# Fitting an antibody to a DUF2922 protein

A lone tyrosine sits in a proline-rich loop of our target, a DUF2922 domain-containing protein from Bacillaceae. The site takes in that loop, the strand before it and the helix after it. Our binder is an antibody Fv with a heavy chain (HC) and a light chain (LC). Every structure and every effect of a sequence change here is computed, not measured.

Target: MTKRLELIFENEMGGNVTLTLDNPVYPANPVVISSAMDSIVAQNVFTSTGGEIKAKKAARIVDRTVEVIDI

Starting design: VH: QVQLVQSGAEVKKPGSSVKVSCKASGYTFTNYDMNWVRQAPGQGLEYLGIIDPKYGETNYNEKFKGRVTITADKSTSTAYMELSSLRSEDTAVYYCARGPSPTKPSLDDGFVWGQGTMVTVSS VL: DVVMTQSPLSLPVTLGQPASISCRSSQSENSFLLRLLLYWFQQRPGQSPRRLIYQASKRYSGVPDRFSGSGSGTDFTLKISRVEAEDVGVYYCMQLLFSPPTFGQGTKLEIK

Backbone model:
């Protein structure tokens, strides 16, 4: 499985909105990621059931591995 | 002034290995990732991999995984790229390139390139 | 791998005239972020690559203002408003969003 980048934002109602990107460059650059998230908030191009994206909240890399068990 | 000075040209036989050095000066070595890129004669640029010299974390282009090893020596501010099992198609100029800082808010101080190291693989 | 396709691959230009170089990404999914990690480099004959543009449109320090970048989504453009003799060389776009980072094939700019 490839790594997945998750960008977590807060909407106007205080709920989470997560944007995902498969197979991101790594190691992650926190300054680059934070700058990207600020640009997304400033552009205000995404909406959710709880309103517009209002603020960046968190970013994380999700990496999953699978071990096949021989049964 | 930021400067990346690479080791000299190498002539290698197929099946051998080469190790290219990249000595950094003019900045804090551990605050920037180091990238490696190659360019075959008359060809475009091809990405090899990256190292975070602070923690030693690496990532390689899958095309070269198993043959490329990137390391860093913090005490000498020097990054290294080693390519094994050389073939004639590995003949290229190899560049180191400092990437953008993971800790500074400005992105305009990345991508400073070394002078390049010619590696010729001939039988 | 994400393919960055440059057009044209060869660009003869008269001194003082504008030049335009296209760069297009093969990956459209999640490409709304690509602008933020889209770079341009110049390689003069016999030299190492030199940084020109980051974030698709921002000039590095020391890059003349006749160079400009634009684009979003999958399509990006480097423009030179008035080509000078020193601009001869090969120009590369690079994406740094998807692993592995990839370059365009290069566009050779030459004076005709």
């Amino acid at each position: 499985m490839t790594k997945r980048l998750e960008l977590i934002f807060e909407n106007e109602m205080g709920g989470n909105v997560t944007l995902t990107l498969d197979n991101p460059v790594y190691p992650a650059n926190p300054v680059v990621i934070s700058s990207a998230m600020d640009s997304i908030v400033a552009q205000n191009v995404f909406t959710s059931t709880g309103g517009e994206i209002k603020a960046k909240k968190a970013a994380r890399i999700v990496d999953r591995t699978v071990e096949v068990i021989d049964i | 002034q930021v400067q990346l000075v690479q080791s000299g040209a190498e002539v290698k036989k197929p099946g051998s290995s080469v190790k290219v050095s990249c000595k950094a000066s003019g900045y804090t070595f551990t605050n920037y990732d180091m990238n490696w890129v190659r360019q075959a004669p008359g060809q475009g640029l091809e990405y090899l991999g990256i190292i975070d010299p602070k923690y030693g974390e690496t990532n390689y282009n899958e095309k070269f995984k198993g043959r490329v090893t990137i390391t860093a020596d913090k005490s000498t501010s020097t990054a290294y790229m080693e390519l094994s099992s050389l073939r004639s198609e590995d003949t290229a100029v190899y560049y180191c390139a400092r990437g953008p800082s993971p800790t500074k808010p400005s992105l305009d101080d990345g991508f400073v390139w070394g002078q390049g190291t010619m590696v010729t693989v001939s039988s | 791998d994400v393919v960055m396709t440059q057009s044209p691959l060869s660009l003869p230009v008269t001194l003082g005239q504008p030049a335009s170089i296209s760069c297009r990404s093969s990956q459209s999914e999640n490409s709304f972020l690509l602008r933020l990690l889209l770079y341009w480099f110049q390689q003069r004959p016999g030299q190492s690559p030199r940084r020109l543009i980051y974030q698709a449109s921002k000039r590095y320090s020391g890059v003349p203002d006749r160079f400009s970048g634009s684009g979003s989504g999958t399509d990006f453009t480097l423009k030179i408003s008035r080509v000078e003799a020193e601009d001869v060389g090969v120009y590369y776009c690079m994406q740094l969003l998807f692993s592995p980072p990839t370059f365009g094939q290069g566009t050779k700019l030459e004076i005709k």

Numbering runs sequentially along each chain, without an antibody scheme. Binder residues carry HC or LC, and unprefixed residues are the target's.

At the start, CDR-H2 meets Y26 and P27, while CDR-H3 reaches N29 and V32. CDR-L1 spans strand and helix, and CDR-L3 follows the stretch from L21 to V25. Each candidate is built on the best design so far and compared with it.

## 1. HC P100G and LC N30S

What happens to binding when the antibody carries HC P100G and LC N30S?

Result: Predicted binding deteriorates.

Beforehand, the backbone of HC P100 in CDR-H3 hydrogen-bonds to N29, and LC N30 in CDR-L1 rests against L21. The candidate cannot be placed reliably on the target. Glycine may loosen its loop, or serine may be too short, but we cannot separate the two. Neither stays.

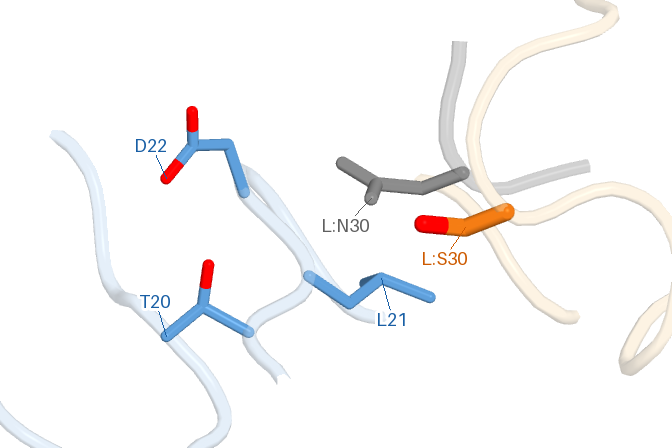
LC N30S is shown near T20, L21 and D22, with the old side chain gray, the new one orange and target residues blue. Throughout, dashed lines are the polar contacts of just the one model drawn; the text counts only contacts that most of the models share.

## 2. HC E57D and HC P100E

What's the likely effect of HC E57D with HC P100E?

Result: Likely no real change in computed binding.

Shortening HC E57 in CDR-H2 removes a faint contact with P27. HC E100 keeps the bond to N29, plausibly because that bond uses the backbone. We stay with the starting design.

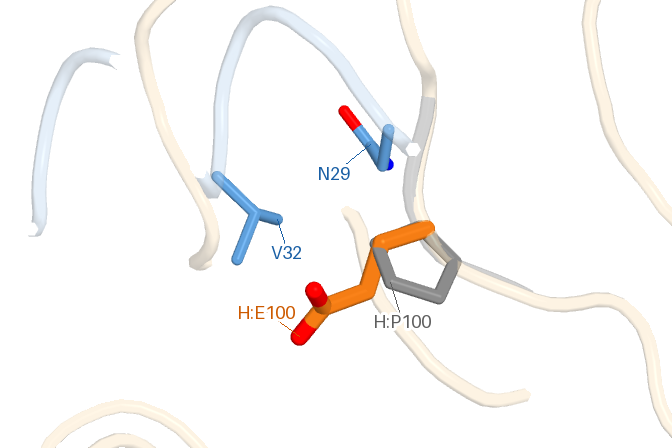
HC P100E appears with target N29 and V32.

## 3. HC P105I and LC F98W

Would HC P105I and LC F98W help or hurt the interaction?

Result: Neither, really, according to the prediction.

Proline and isoleucine alike only graze V31 from CDR-H3. In CDR-L3, tryptophan lies against L21 as phenylalanine does, its larger ring finding no new partner. Neither change is kept.

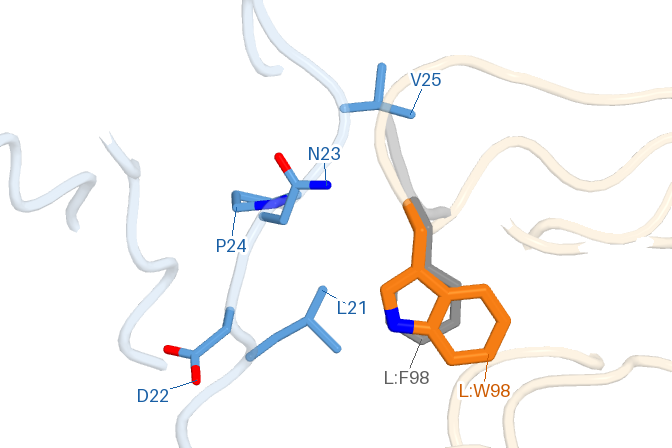
LC F98W is drawn beside target residues L21 to V25.

## 4. HC D33Q

How would you characterise the effect of HC D33Q?

Result: Favourable: predicted binding improves.

The aspartate in CDR-H1 merely brushes P27, whereas glutamine hydrogen-bonds to the backbone of A28. A longer, neutral amide probably suits this stretch of loop backbone better than a short, charged carboxylate. This candidate becomes the best design so far.

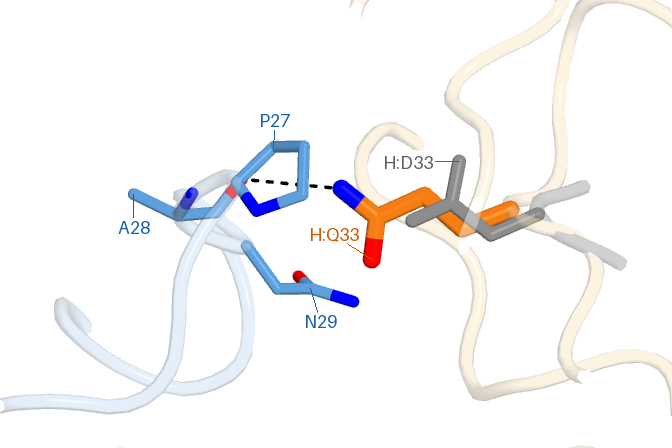
HC D33Q appears with target P27, A28 and N29.

## 5. HC P105L

How does HC P105L look for binding?

Result: Poor; modelled binding deteriorates.

Leucine, like proline, makes only glancing contact with V31, near the start of the helix. The contacts do not explain the loss, and we keep proline.

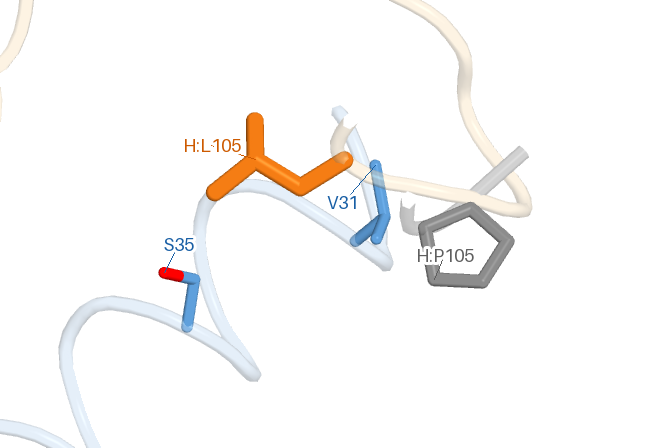
HC P105L is shown with target V31 and S35.

## 6. LC L37M and LC S99L

What happens to binding with LC L37M and LC S99L?

Result: Binding is predicted to stay level.

Methionine takes over leucine's contact with V32 from CDR-L1. In CDR-L3, LC L99 retains the backbone bonds to N23 while its packing moves from N23 to P24 and V25.

Elsewhere, HC Q33 gains a bond to the P27 backbone and HC L107 reaches S35, but HC N59 loses its bond to the Y26 backbone and LC P101 leaves V25. These shifts may cancel out. Neither change goes forward.

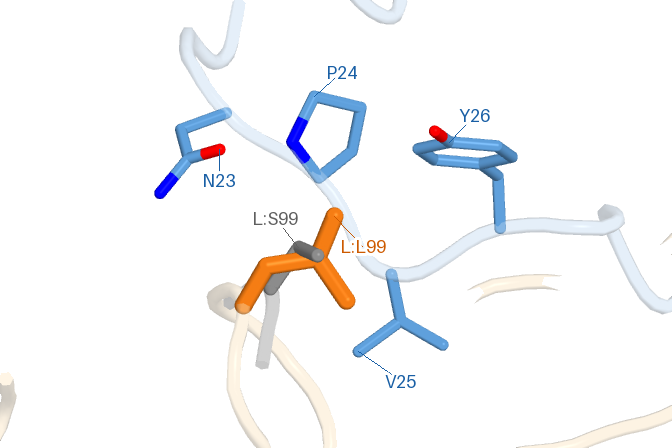
LC S99L is drawn beside target residues N23 to Y26.

## 7. LC L33K and LC F98M

What's the likely effect of LC L33K with LC F98M?

Result: No real change is expected.

In CDR-L1, lysine trades leucine's hydrophobic contact with I40 for a hydrogen bond to the T20 backbone. LC M98 still covers L21, suggesting that an aromatic ring is optional there, and HC L107 picks up S35. We adopt neither change.

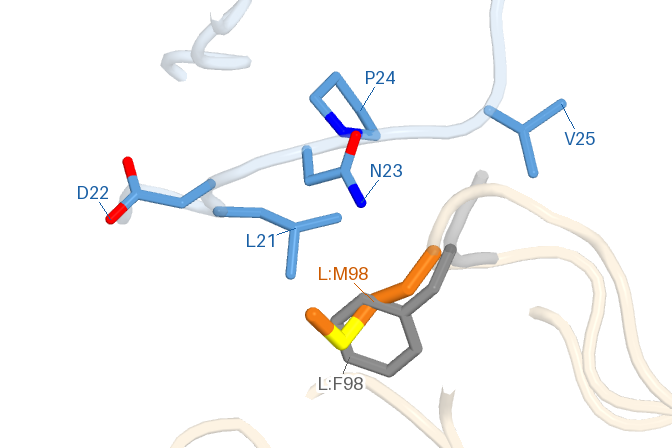
LC F98M appears with target residues L21 to V25.

## 8. LC S99I

Would LC S99I help or hurt the interaction?

Result: Hurt, the prediction says.

Isoleucine extends the packing from N23 to P24 and Y26. Its backbone still pairs with that of N23, but a further hydrogen bond to N23, which serine and leucine make, disappears. Branching close to the backbone may disturb the local geometry. Serine stays.

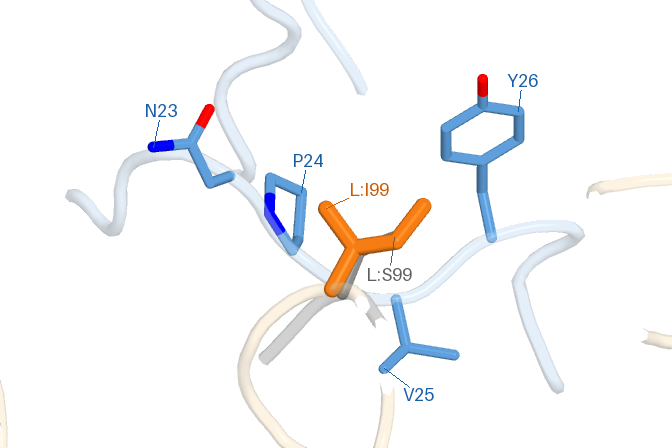
LC S99I is shown beside target residues N23 to Y26.

## 9. HC E57D and LC F98Y

How would you characterise HC E57D together with LC F98Y?

Result: Neutral: computed binding is about the same.

In the best design so far, HC E57 hydrogen-bonds to Y26 and lies against Y26 and P27. The shorter aspartate hardly reaches either, while LC Y98 preserves the contact with L21. The lost bond may be worth little, though the paired change could mask a cost. Neither is kept.

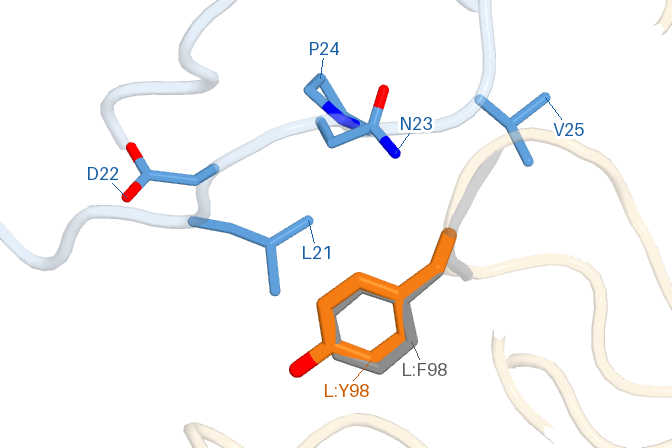
LC F98Y is drawn with target residues L21 to V25.

## 10. HC T58V and HC P102T

How do HC T58V and HC P102T look for binding?

Result: Very promising: predicted binding improves greatly.

In CDR-H3, HC P102 only skims N29, P30 and V31, whereas threonine settles against N29 and P30. Removing proline's ring may let the loop fit the start of the helix. HC position 58, in CDR-H2, has no lasting target contact before or after, but could act indirectly, so the credit belongs to the pair. Both join HC D33Q in the best design so far.

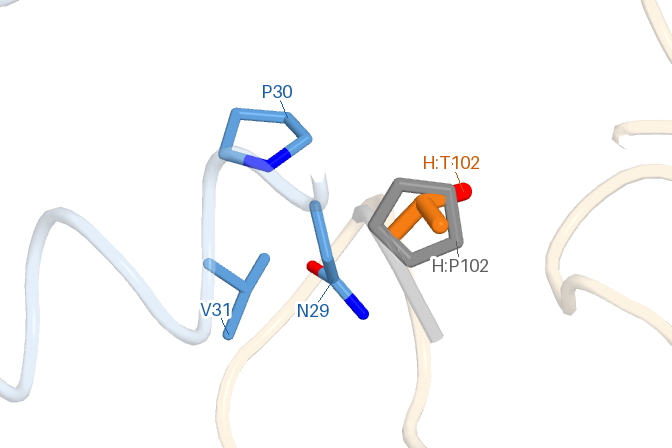
HC P102T appears with target N29, P30 and V31.

## 11. HC P105S

What happens to binding when the antibody carries HC P105S?

Result: Modelled binding stays level.

Small, polar serine grazes V31 just as proline does, suggesting that this position lies at the fringe of the interface. Proline remains.

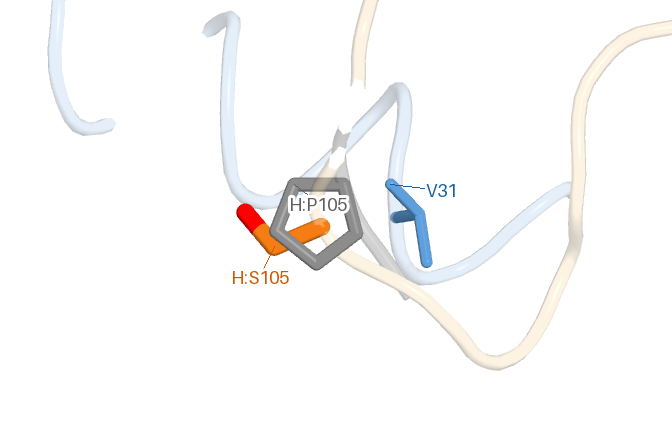
HC P105S is shown beside target V31.

## 12. HC S101G

What's the likely effect of HC S101G?

Result: Likely no real change in predicted binding.

This CDR-H3 residue bonds to N29 through its backbone, and glycine does the same. The serine hydroxyl seems dispensable, but removing it gains nothing, so serine stays.

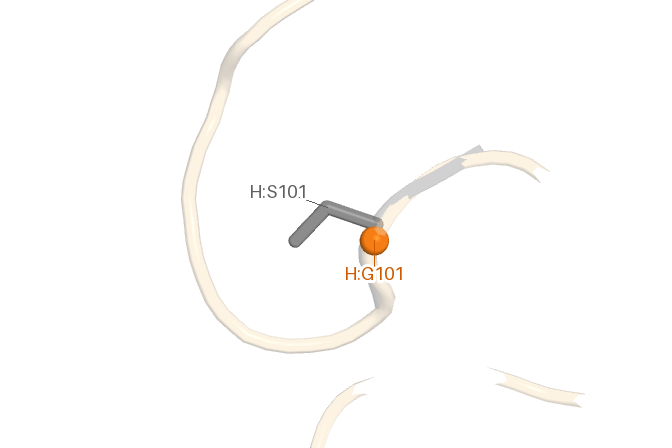
HC S101G is shown with no target residue near enough to draw.

## 13. HC P105L

Would HC P105L help or hurt, now that HC V58 and HC T102 are present?

Result: Neither, really, as computed.

Leucine again matches proline's faint contact with V31. The same change is unfavourable in candidate 5, so its effect may depend on the surrounding sequence, though the contacts do not show how. It is not kept.

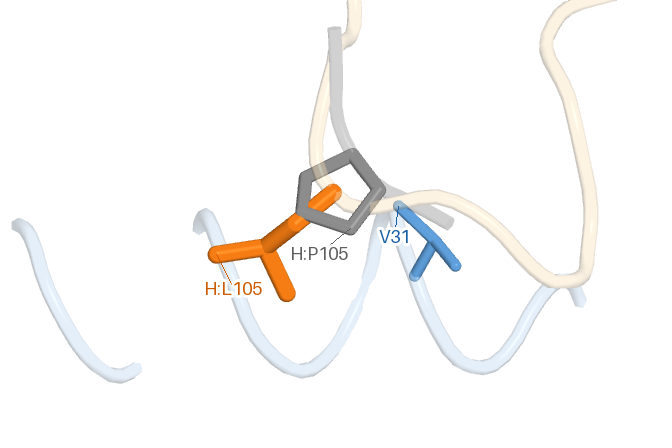
HC P105L is drawn with target V31.

## 14. HC S101F

How would you characterise the effect of HC S101F?

Result: Strongly unfavourable: predicted binding suffers badly.

With serine, the backbone bonds to N29; with phenylalanine, no trustworthy arrangement of the complex emerges. Since glycine is tolerated, a reasonable inference is that a bulky ring has no room here. We keep serine.

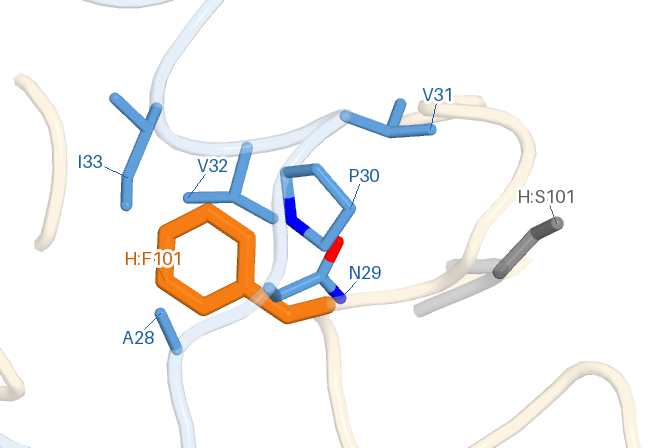
HC S101F is laid onto the earlier design's pose, beside target residues A28 to I33.

## 15. HC E57I and LC L37F

How do HC E57I and LC L37F look for binding?

Result: Promising: computed binding improves.

HC I57 gives up glutamate's hydrogen bond to Y26 but keeps nonpolar contact with Y26 and P27. Where leucine meets only V32, LC F37 spreads across V32, I33 and A36, and neighbouring LC L36 gains contact with S39. A broad ring plausibly suits this hydrophobic helix face, although neither change is tested alone. Both enter the best design so far.

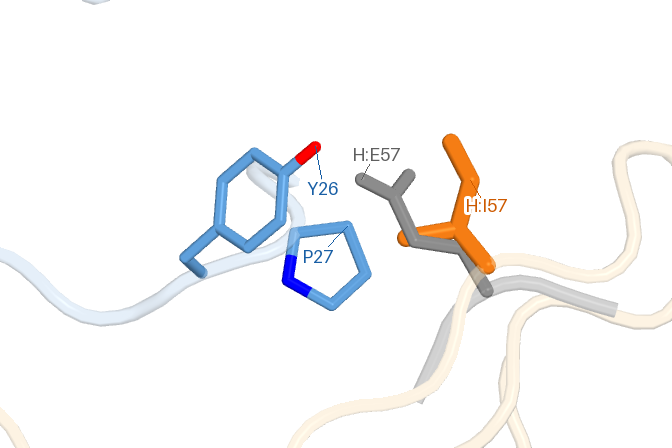
HC E57I appears with target Y26 and P27.

## 16. HC I57V and LC L36I

What happens to binding with HC I57V and LC L36I?

Result: Predicted binding deteriorates sharply.

HC V57 leaves Y26 and P27 and merely brushes V31. LC I36 loses leucine's hold on A36, S39 and I40, and HC L107 no longer rests on V31. Such widespread losses suggest that the whole antibody shifts, although both changes look conservative. We cannot blame either alone, and neither is kept.

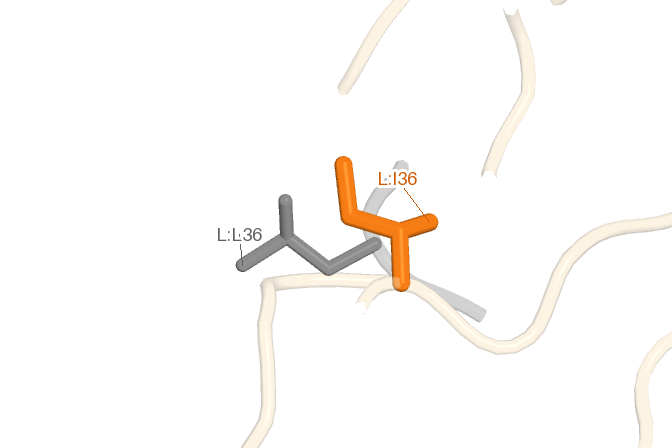
LC L36I is shown with the old binder laid onto the new pose and no target residue near enough to draw.

## 17. HC I57L and LC R35Q

What's the likely effect of HC I57L with LC R35Q?

Result: No real change in binding is expected.

HC L57 keeps P27 but lets go of Y26. In CDR-L1, the shorter glutamine reduces arginine's hydrogen bond with Q43 to a passing touch. Those contacts appear expendable here, but we carry neither change forward.

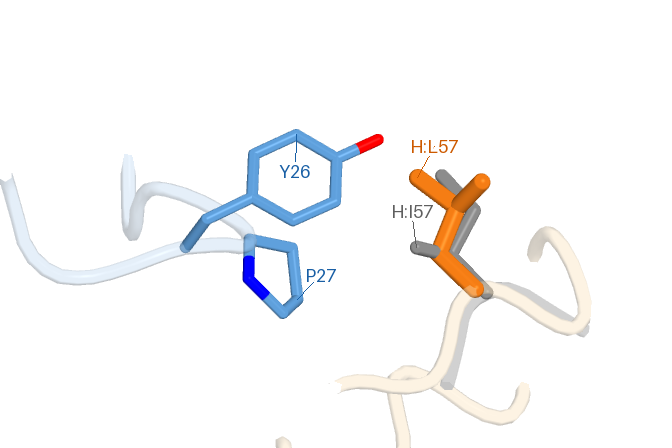
HC I57L is drawn with target Y26 and P27.

## What does this target want?

The best design overall is candidate 15, carrying HC D33Q, HC E57I, HC T58V, HC P102T and LC L37F. Its predicted binding is far better than the starting design's, and its interface is modelled with confidence.

Final design: VH: QVQLVQSGAEVKKPGSSVKVSCKASGYTFTNYQMNWVRQAPGQGLEYLGIIDPKYGIVNYNEKFKGRVTITADKSTSTAYMELSSLRSEDTAVYYCARGPSTTKPSLDDGFVWGQGTMVTVSS VL: DVVMTQSPLSLPVTLGQPASISCRSSQSENSFLLRLFLYWFQQRPGQSPRRLIYQASKRYSGVPDRFSGSGSGTDFTLKISRVEAEDVGVYYCMQLLFSPPTFGQGTKLEIK

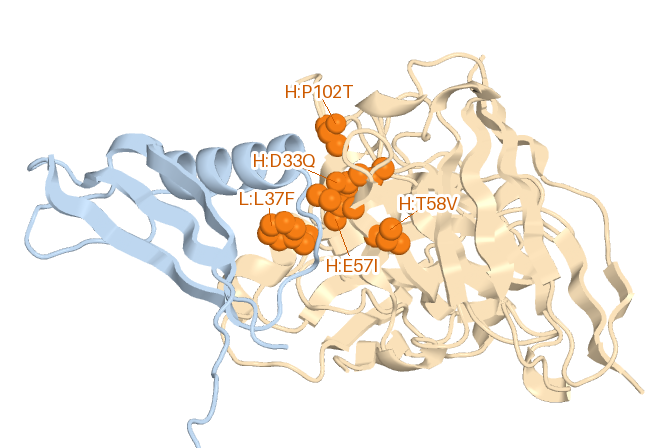
The whole final complex shows the target in pale blue, the binder in pale orange and side chains that differ from the start as orange spheres.

Along the target's loop, the predictions favour hydrogen bonds that involve backbone. Glutamine at HC 33 reaches A28, the only gain traced to a single change. HC N59 bonds to Y26, HC P100 and HC S101 to N29, and LC L97 and LC S99 to V25 and N23 respectively.

On the helix they favour hydrophobic cover from LC L36, LC F37 and HC L107, with threonine at HC 102 against P30. The evidence for LC F37 is shared with HC I57, which lies on Y26 and P27, and that for HC T102 with HC V58. On the strand, LC F32 covers L19, while L21 accepts an aromatic residue or methionine at LC 98.

The predictions argue against a bulky ring at HC 101, isoleucine at LC 99, and the pairings of HC P100G with LC N30S and HC I57V with LC L36I. No replacement tried at HC 105 brings a gain. Overall, they favour side chains that cover the helix face while leaving the loop's backbone bonds undisturbed.